# An antibody Fv against a cupin mannose-6-phosphate isomerase

The site posed a problem of mixed chemistry: its strands and loops placed acidic and basic side chains among prolines, aromatic rings and exposed backbone. An antibody covering such a surface has to bury the nonpolar parts while compensating the polar ones for the water they lose. The target was a cupin-superfamily mannose-6-phosphate isomerase from Bacillota, possibly a single domain of the protein.

Target sequence: MKINNIFDITGTKFPAGRLTRVMVGPGAPIEAEGFVMGYVTIFPQGSVPLHLHHQEEVYVILRGNGKIHVNDETADIKAGDYIYIDSDSTHLLENTSNEDMIMLFCYSPKGIVEHWQEELEGK

Starting Fv: VH: EVQLVQSGAEVKKPGASVKVSCKASGYNLNILNIHWVRQAPGQGLEWIGGINFLFGTKFYRRKFQGRVTMTADTSTSTVYMELSSLRSEDTAVYYCARLNLESGHVFDYWGQGTLVTVSS VL: DVQVTQSPSSLSASVGDRVTITCRSSQSIKDSEGFEFLSWYLHKPGKAPQLLIYEVSNRASGVPDRFSGSGSGTDFTLTISSLQPEDFATYYCQQQYEGVITFGQGTKVEIK

Predicted complex (target, then binder):
Amino acid sequence: MKINNIFDITGTKFPAGRLTRVMVGPGAPIEAEGFVMGYVTIFPQGSVPLHLHHQEEVYVILRGNGKIHVNDETADIKAGDYIYIDSDSTHLLENTSNEDMIMLFCYSPKGIVEHWQEELEGK
Amino acid sequence: EVQLVQSGAEVKKPGASVKVSCKASGYNLNILNIHWVRQAPGQGLEWIGGINFLFGTKFYRRKFQGRVTMTADTSTSTVYMELSSLRSEDTAVYYCARLNLESGHVFDYWGQGTLVTVSS
Amino acid sequence: DVQVTQSPSSLSASVGDRVTITCRSSQSIKDSEGFEFLSWYLHKPGKAPQLLIYEVSNRASGVPDRFSGSGSGTDFTLTISSLQPEDFATYYCQQQYEGVITFGQGTKVEIK
Repeated sequence: MKINNIFDITGTKFPAGRLTRVMVGPGAPIEAEGFVMGYVTIFPQGSVPLHLHHQEEVYVILRGNGKIHVNDETADIKAGDYIYIDSDSTHLLENTSNEDMIMLFCYSPKGIVEHWQEELEGK
Repeated sequence: EVQLVQSGAEVKKPGASVKVSCKASGYNLNILNIHWVRQAPGQGLEWIGGINFLFGTKFYRRKFQGRVTMTADTSTSTVYMELSSLRSEDTAVYYCARLNLESGHVFDYWGQGTLVTVSS
Repeated sequence: DVQVTQSPSSLSASVGDRVTITCRSSQSIKDSEGFEFLSWYLHKPGKAPQLLIYEVSNRASGVPDRFSGSGSGTDFTLTISSLQPEDFATYYCQQQYEGVITFGQGTKVEIK
């Protein structure tokens, strides 16, 4: 059994206006065999910008509201919503409110997704 | 590098509307947020609101709600701010600026400013 | 909305002087992550404002190290350690809290 606390993780700020804490994954405080999991604070007007990857993913909205875009679909989302994103689907999440949005993500299989490095480089 | 180029000065009468453009270049449109800040003569800076360029999501300061409309044209990389029901107090230099969300909602690139004069 | 108030409204100084400008917010601006989004700008007539300091104490790119920021809670300070001829300008603090951006009224730094 391994126990860690989300708030002991410093996290990474991204140009799109979010703070991402990877809790489980390569280089995270806990490594799992099959999945990656993170806790994301999306500042007002911030986002997880448009991207895609092989991994299937779930977002769970813990606080706040905003918009989710998956492929050609768009929906308003709020606290308590969870979103399944199929493999190789384009997706983005925007915080359309004046409050922080809190989101958990989980994706599988494990691995590093290239879009984080591209964002930090300003791509 | 990021550049923001605004439309030219405007003279308007009270009750009219003004529409100022801001053309962006050299930036990733996927995360671009353009906001508007004005300065009336002898006054400080005042934030009006902004728009997310790609999504078109608008964020207006409550004071301007109902009088301001912001739009984005992705094909020309241009944001527009329209202010209606103009009053003499709306005489100001209007700046567009890029909101930097990583650095805490600061304005790191600015347009040259557009003077809007409202006189009877 | 959170208001920020600068002090002084103006000051006269000579090249080489140490200049201190304060900014006080009407309430704490510490967000849910513990960040304080307090920034400082320099503004000269006929030019766009220039970002100097973000997140209380971080210098923006290309800003000389004579500029420094400090503070926490409701009280924040911009310091210019040795005033240069190009530093005569109006300075603004800015805050963001819960999506709302407000600026201080400005501090004009003039040649003595």

All structures and effects described here were computed, and none was confirmed by experiment. Antibody residues are labelled VH or VL, and residues without a chain label belong to the target. Numbering runs sequentially along each chain and follows no antibody scheme.

## CDR-L1, CDR-H3 and their neighbours

The first design put glutamine in place of VH Asn33, aspartate in place of VL Glu33 and aspartate in place of VL Gly99. VL Glu33 had formed a salt bridge with target Arg21, hydrogen-bonded to Thr41 and rested against Leu19 and Thr41. VH Asn33 had only grazed Gln45, and VL Gly99 had been in marginal contact with Pro44, Gln45 and Asn98.

Predicted affinity decreased sharply, and the starting Fv remained the running best. The variant could not be placed reliably on the target. Aspartate is one methylene shorter than glutamate and may have fallen short of Arg21 and Thr41, but either of the other mutations could also have been responsible.

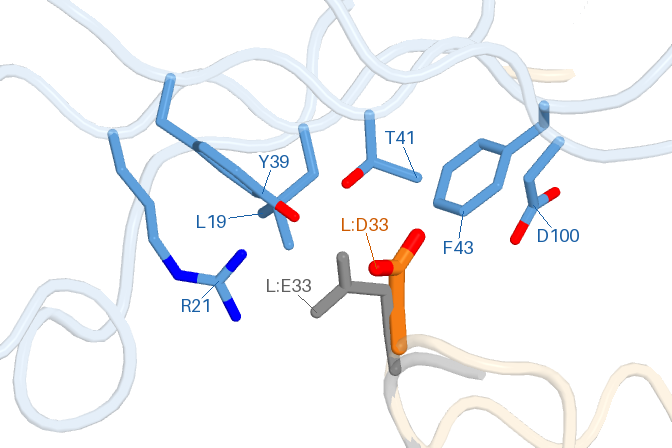
Aspartate in place of VL Glu33, overlaid on the earlier pose near Leu19, Arg21 and Thr41, with the old side chain gray, the new one orange and target residues blue. Here and below, any dashes link polar atoms that lie close in one sampled model; the description keeps to bonds found in a majority of the models.

The next design had tyrosine in place of VH Glu102, a CDR-H3 residue that lay against target Phe14 and Pro15 and hydrogen-bonded through its backbone to Lys13. The mutation was computed to be strongly unfavorable and was not kept. No dependable binding geometry emerged, so the contacts offered no explanation.

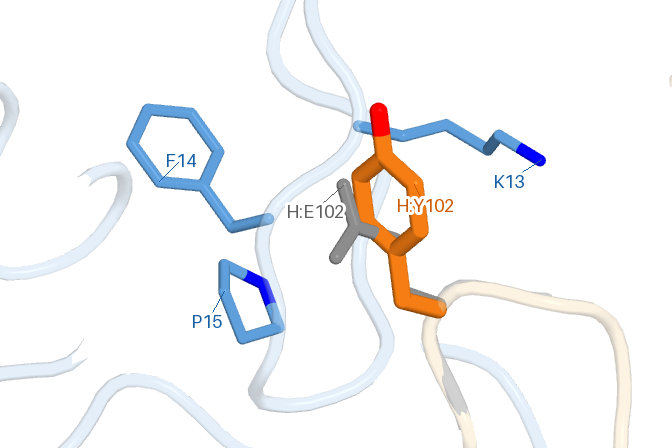
Tyrosine in place of VH Glu102, with target Lys13, Phe14 and Pro15.

In CDR-L3, asparagine was put in place of VL Glu98, which had brushed target Pro44 and Asn98. This was predicted to weaken binding, and the glutamate stayed. The asparagine made the same faint contacts, while VH His105 lost its hydrogen bond to the Pro44 backbone and settled against Phe43. The cost may therefore have been indirect, arising from a shift in neighbouring CDR-H3.

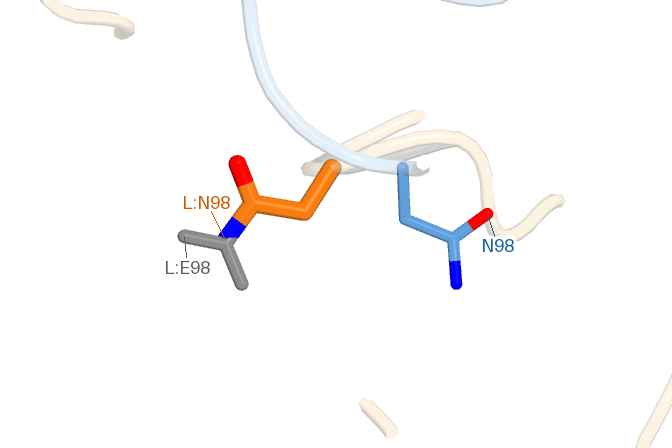
Asparagine in place of VL Glu98, beside target Asn98.

Another design combined tryptophan in place of VH Leu101, tryptophan in place of VL Phe35 and glycine in place of VL Gln96. The leucine had fitted against target Ala16, Gly17 and Gln45, and the phenylalanine against Lys13, Leu19 and Phe43, while the glutamine had just reached Pro44.

A large decrease in predicted affinity followed, leaving the running best unchanged. The modelled complex was too uncertain to read. Two bulky indole rings may have crowded surfaces that were already occupied, and glycine may have loosened CDR-L3, but these effects could not be separated.

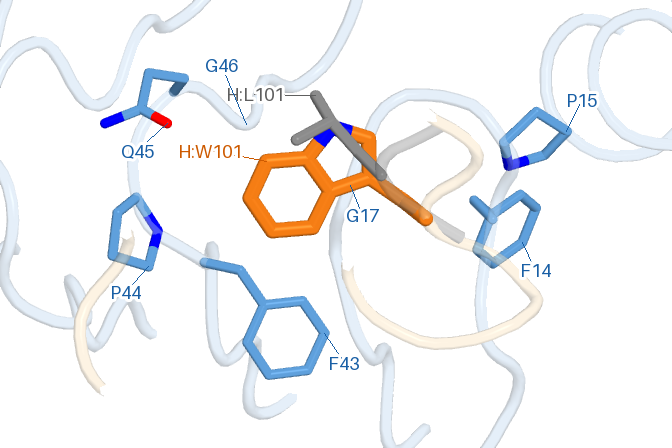
Tryptophan in place of VH Leu101, near target Pro15, Gly17, Pro44 and Gln45.

Asparagine was then put in place of VL Asp31, whose carboxylate in CDR-L1 sat close to that of target Asp100. The mutation was predicted to strengthen binding, and this design became the running best. VL Asn31 made only light contact with Phe43 and Asp100. Because asparagine has nearly the shape of aspartate but no charge, the gain probably came from relieving repulsion.

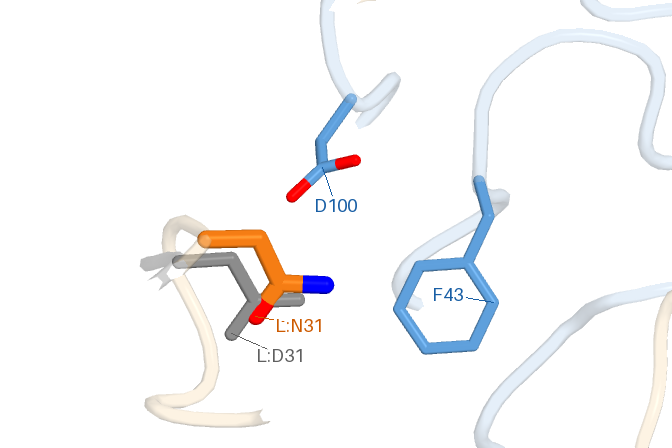
Asparagine in place of VL Asp31, with target Phe43 and Asp100.

With VL Asn31 carried forward, the next design had asparagine in place of VH Leu101, the side chain that covered target Ala16 and Gly17. Predicted affinity fell steeply, and the leucine was retained. No trustworthy pose was obtained. Alanine and glycine expose a shallow surface that leucine can cover, whereas an amide would probably shed water there without finding good partners. Together with the tryptophan design, this suggested a preference for a medium-sized nonpolar side chain, although only asparagine was tested alone.

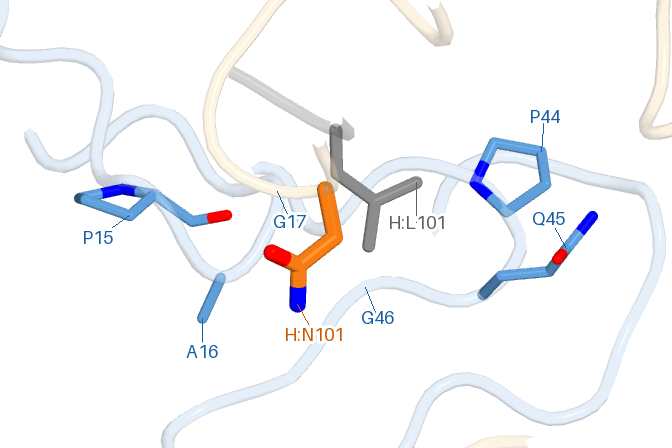
Asparagine in place of VH Leu101, overlaid on the earlier pose near target Ala16, Gly17 and Gln45.

## CDR-H2 and the CDR3 loops

In CDR-H2, arginine was put in place of VH Asn52, which had scarcely reached target Glu94. Predicted affinity increased, and VH Arg52 joined VL Asn31 in the running best.

The arginine lay along Glu94, formed a salt bridge with it and hydrogen-bonded to the backbone of Gln45 and Gly46. Elsewhere, VH Leu54 gained contact with Leu50, and VH His105 replaced VH His35 as a hydrogen-bond partner of Gln45. The likely advantage was reach combined with charge, since the guanidinium at the tip of this long side chain can engage a carboxylate and backbone carbonyls at once.

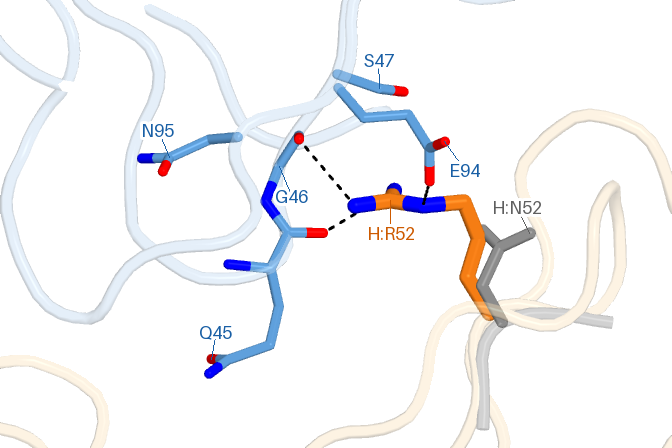
Arginine in place of VH Asn52, with target Gln45, Gly46 and Glu94.

Tyrosine in place of VH Glu102 was tried again on this background, where the glutamate still met target Phe14 and Pro15 and made its backbone bond to Lys13. This time predicted affinity was essentially unchanged, and the running best kept glutamate. The tyrosine preserved those contacts and also leaned on Lys13. A backbone hydrogen bond can survive a change of side chain, and the earlier penalty apparently depended on the rest of the antibody.

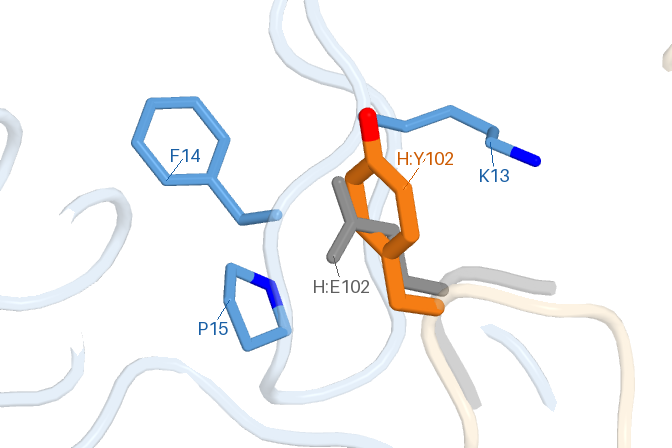
Tyrosine in place of VH Glu102, beside target Lys13, Phe14 and Pro15.

One position along, leucine was put in place of VH Ser103, which had no persistent contact with the target. The mutation was computed to be neutral and was not carried forward. The leucine found no lasting partner either, which probably explained why the extra nonpolar surface made little difference.

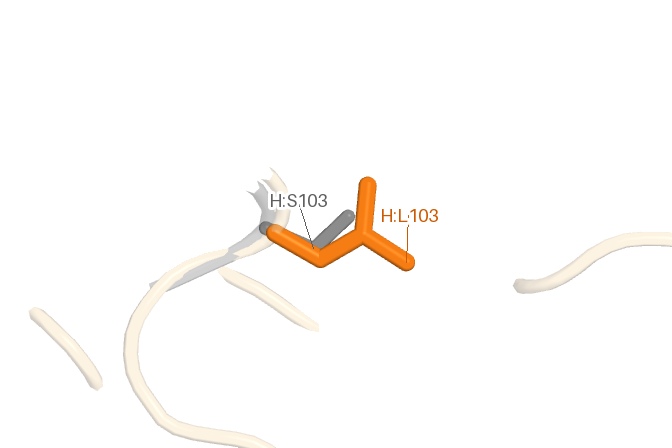
Leucine in place of VH Ser103, with no target residue near enough to be drawn.

The following design had methionine in place of VL Gln96, at the fringe of target Pro44. Binding was predicted to stay about the same, so the running best stood. Methionine made fuller contact with the proline ring, a reasonable nonpolar pairing that was apparently too minor to register.

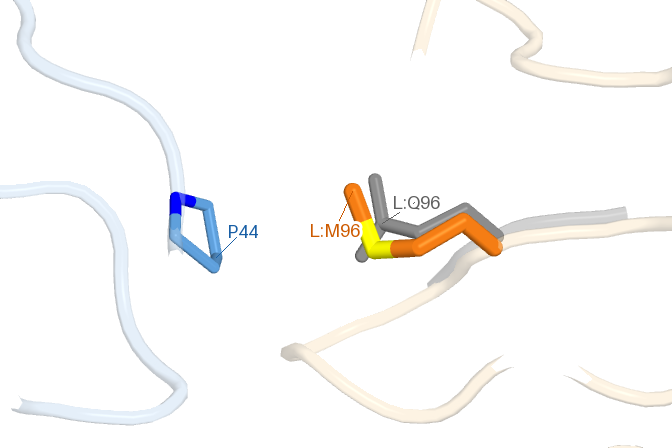
Methionine in place of VL Gln96, next to target Pro44.

## The VH loops and the VL flank

One design brought together isoleucine in place of VH Phe55, serine in place of VL Asn31 and valine in place of VL Ile101. The phenylalanine had rested on target His69 and Leu92, the asparagine had skimmed Phe43 and Asp100, and VL Ile101 had made no consistent contact.

The combination was computed to be unfavorable and was dropped. VH Ile55 held Leu92 but lost His69, VL Ser31 grazed only Asp100, and VL Val101 stayed out of contact. New contacts of VH Thr57 with Glu94 and VL Phe35 with Leu19 evidently did not compensate. Thinner coverage of the target may have contributed, but no single mutation could be blamed.

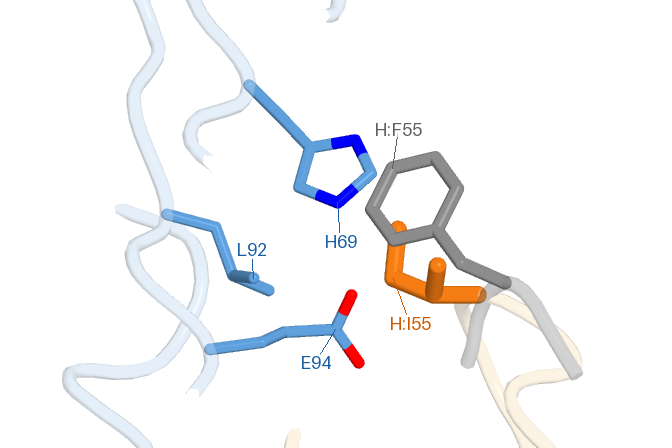
Isoleucine in place of VH Phe55, with target His69, Leu92 and Glu94.

The next combination was leucine in place of VH Asn33, tyrosine in place of VH Glu102 and leucine in place of VH Ser103. The asparagine had lightly touched target Gln45, the glutamate had engaged Lys13, Phe14 and Pro15, and the serine had lacked a regular partner.

Together they were predicted to strengthen binding, and all three entered the running best. VH Leu33 still only grazed Gln45, VH Tyr102 kept the glutamate's contacts and added packing against Lys13, and VH Leu103 remained without a partner. VH His105 lost its hydrogen bond to Gln45. Each CDR-H3 mutation had been neutral alone on the same background, so the gain may have come from VH Leu33 or from cooperation among the mutations. The contacts did not settle which.

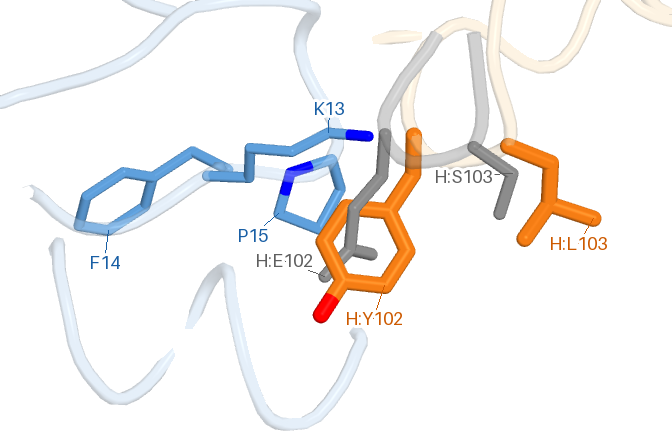
Tyrosine in place of VH Glu102 and leucine in place of VH Ser103, with target Lys13, Phe14 and Pro15.

Aspartate was then put back in place of VL Asn31, which still sat at the edge of target Phe43 and Asp100. Predicted affinity decreased, and the asparagine was kept. The mutation again set a negative charge near Asp100, and both VL Glu33 and VL Phe37 lost contact with Phe43, although VH Asn30 gained packing on Leu50 and a hydrogen bond to its backbone. The exchange had now favored the amide in both directions, supporting repulsion as the explanation.

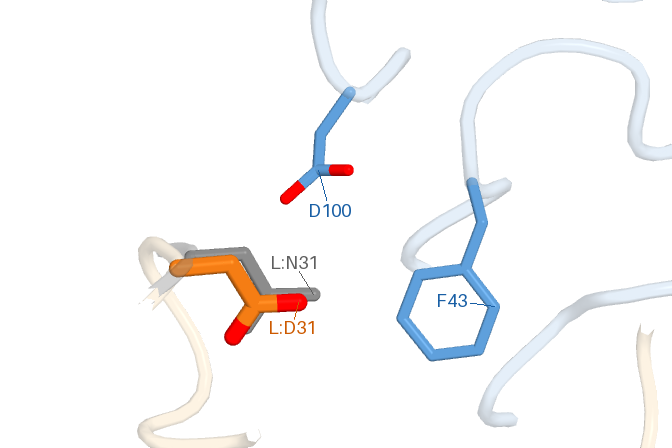
Aspartate in place of VL Asn31, near target Phe43 and Asp100.

Another design had proline in place of VH Phe55, whose ring spanned target His69 and Leu92. There was no appreciable change in predicted affinity, and phenylalanine remained. The proline lay against Leu92 and Glu94, VH Thr57 gained packing on Glu94, and VH Leu54 parted from Leu50. These exchanges may have balanced out. Contact with His69 thus looked dispensable, and its loss alone was unlikely to explain the earlier design containing VH Ile55.

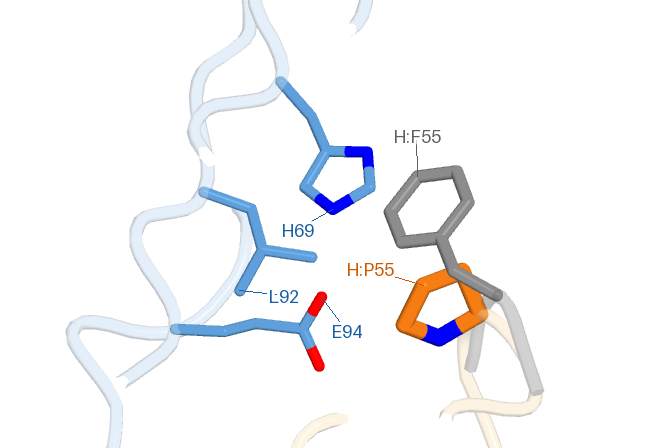
Proline in place of VH Phe55, with target His69, Leu92 and Glu94.

Lysine in place of VH Phe55 was combined with phenylalanine in place of VH His105 and leucine in place of VL Glu98. Beforehand, VH Phe55 had covered target His69 and Leu92, the histidine had hydrogen-bonded to the Pro44 backbone, and the glutamate had brushed Pro44 and Asn98.

The set was computed to be roughly neutral and was not adopted. VH Lys55 still met His69 and Leu92, presumably through its methylene chain. VH Phe105 traded the hydrogen bond for packing on Phe43 and Pro44, and VL Leu98 kept only a faint contact with Asn98. Each mutation may have been tolerated, or gains and losses may have cancelled.

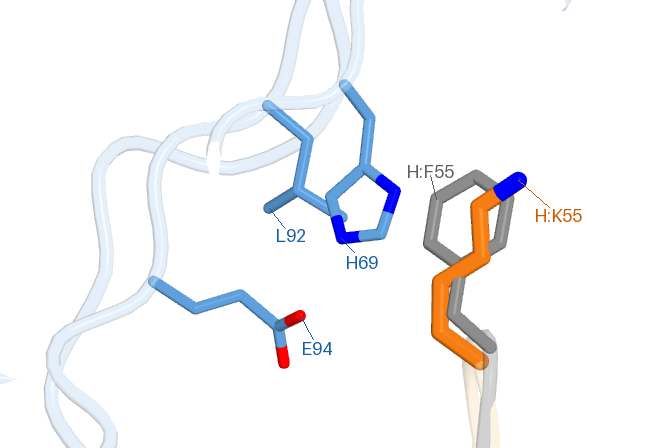
Lysine in place of VH Phe55, beside target His69, Leu92 and Glu94.

## The interface as a whole

The best design overall carried VH Leu33, VH Arg52, VH Tyr102, VH Leu103 and VL Asn31. Its interface was modelled with confidence, and its predicted affinity was far higher than that of the starting Fv.

Best design: VH: EVQLVQSGAEVKKPGASVKVSCKASGYNLNILLIHWVRQAPGQGLEWIGGIRFLFGTKFYRRKFQGRVTMTADTSTSTVYMELSSLRSEDTAVYYCARLNLYLGHVFDYWGQGTLVTVSS VL: DVQVTQSPSSLSASVGDRVTITCRSSQSIKNSEGFEFLSWYLHKPGKAPQLLIYEVSNRASGVPDRFSGSGSGTDFTLTISSLQPEDFATYYCQQQYEGVITFGQGTKVEIK

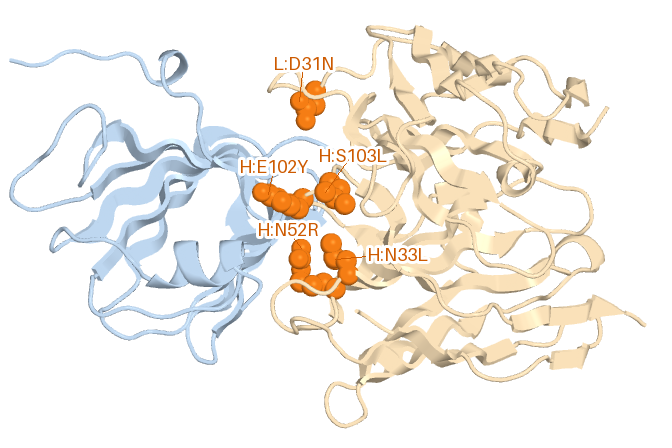
The whole final complex, with the target pale blue, the antibody pale orange and side chains that differ from the start as orange spheres.

The predictions favored a binder that complemented the target's charges. The clearest evidence supported a long, positive hydrogen-bond donor at VH 52, reaching Glu94 and the backbone of Gln45 and Gly46, and a neutral amide at VL 31 beside Asp100. In the modelled complex, VL Ser32 also hydrogen-bonded to Asp100, while VL Glu33 and VL Glu55 paired with Arg21 and Lys13, respectively, though none of these was mutated alone.

For the nonpolar surface, the predictions favored leucine at VH 101 over Ala16 and Gly17, and the best design kept the aromatic rings of VL Phe35 and VL Phe37 on Phe43. VH Leu33, VH Tyr102 and VH Leu103 were favorable as a set. VH 55 accepted quite different side chains, all of which reached Leu92.

The predictions argued against an acid at VL 31 and against asparagine at VH 101 or VL 98. Shortening VL Glu33 and placing tryptophan at VH 101 or VL 35 were also suspect, but were seen only alongside other mutations.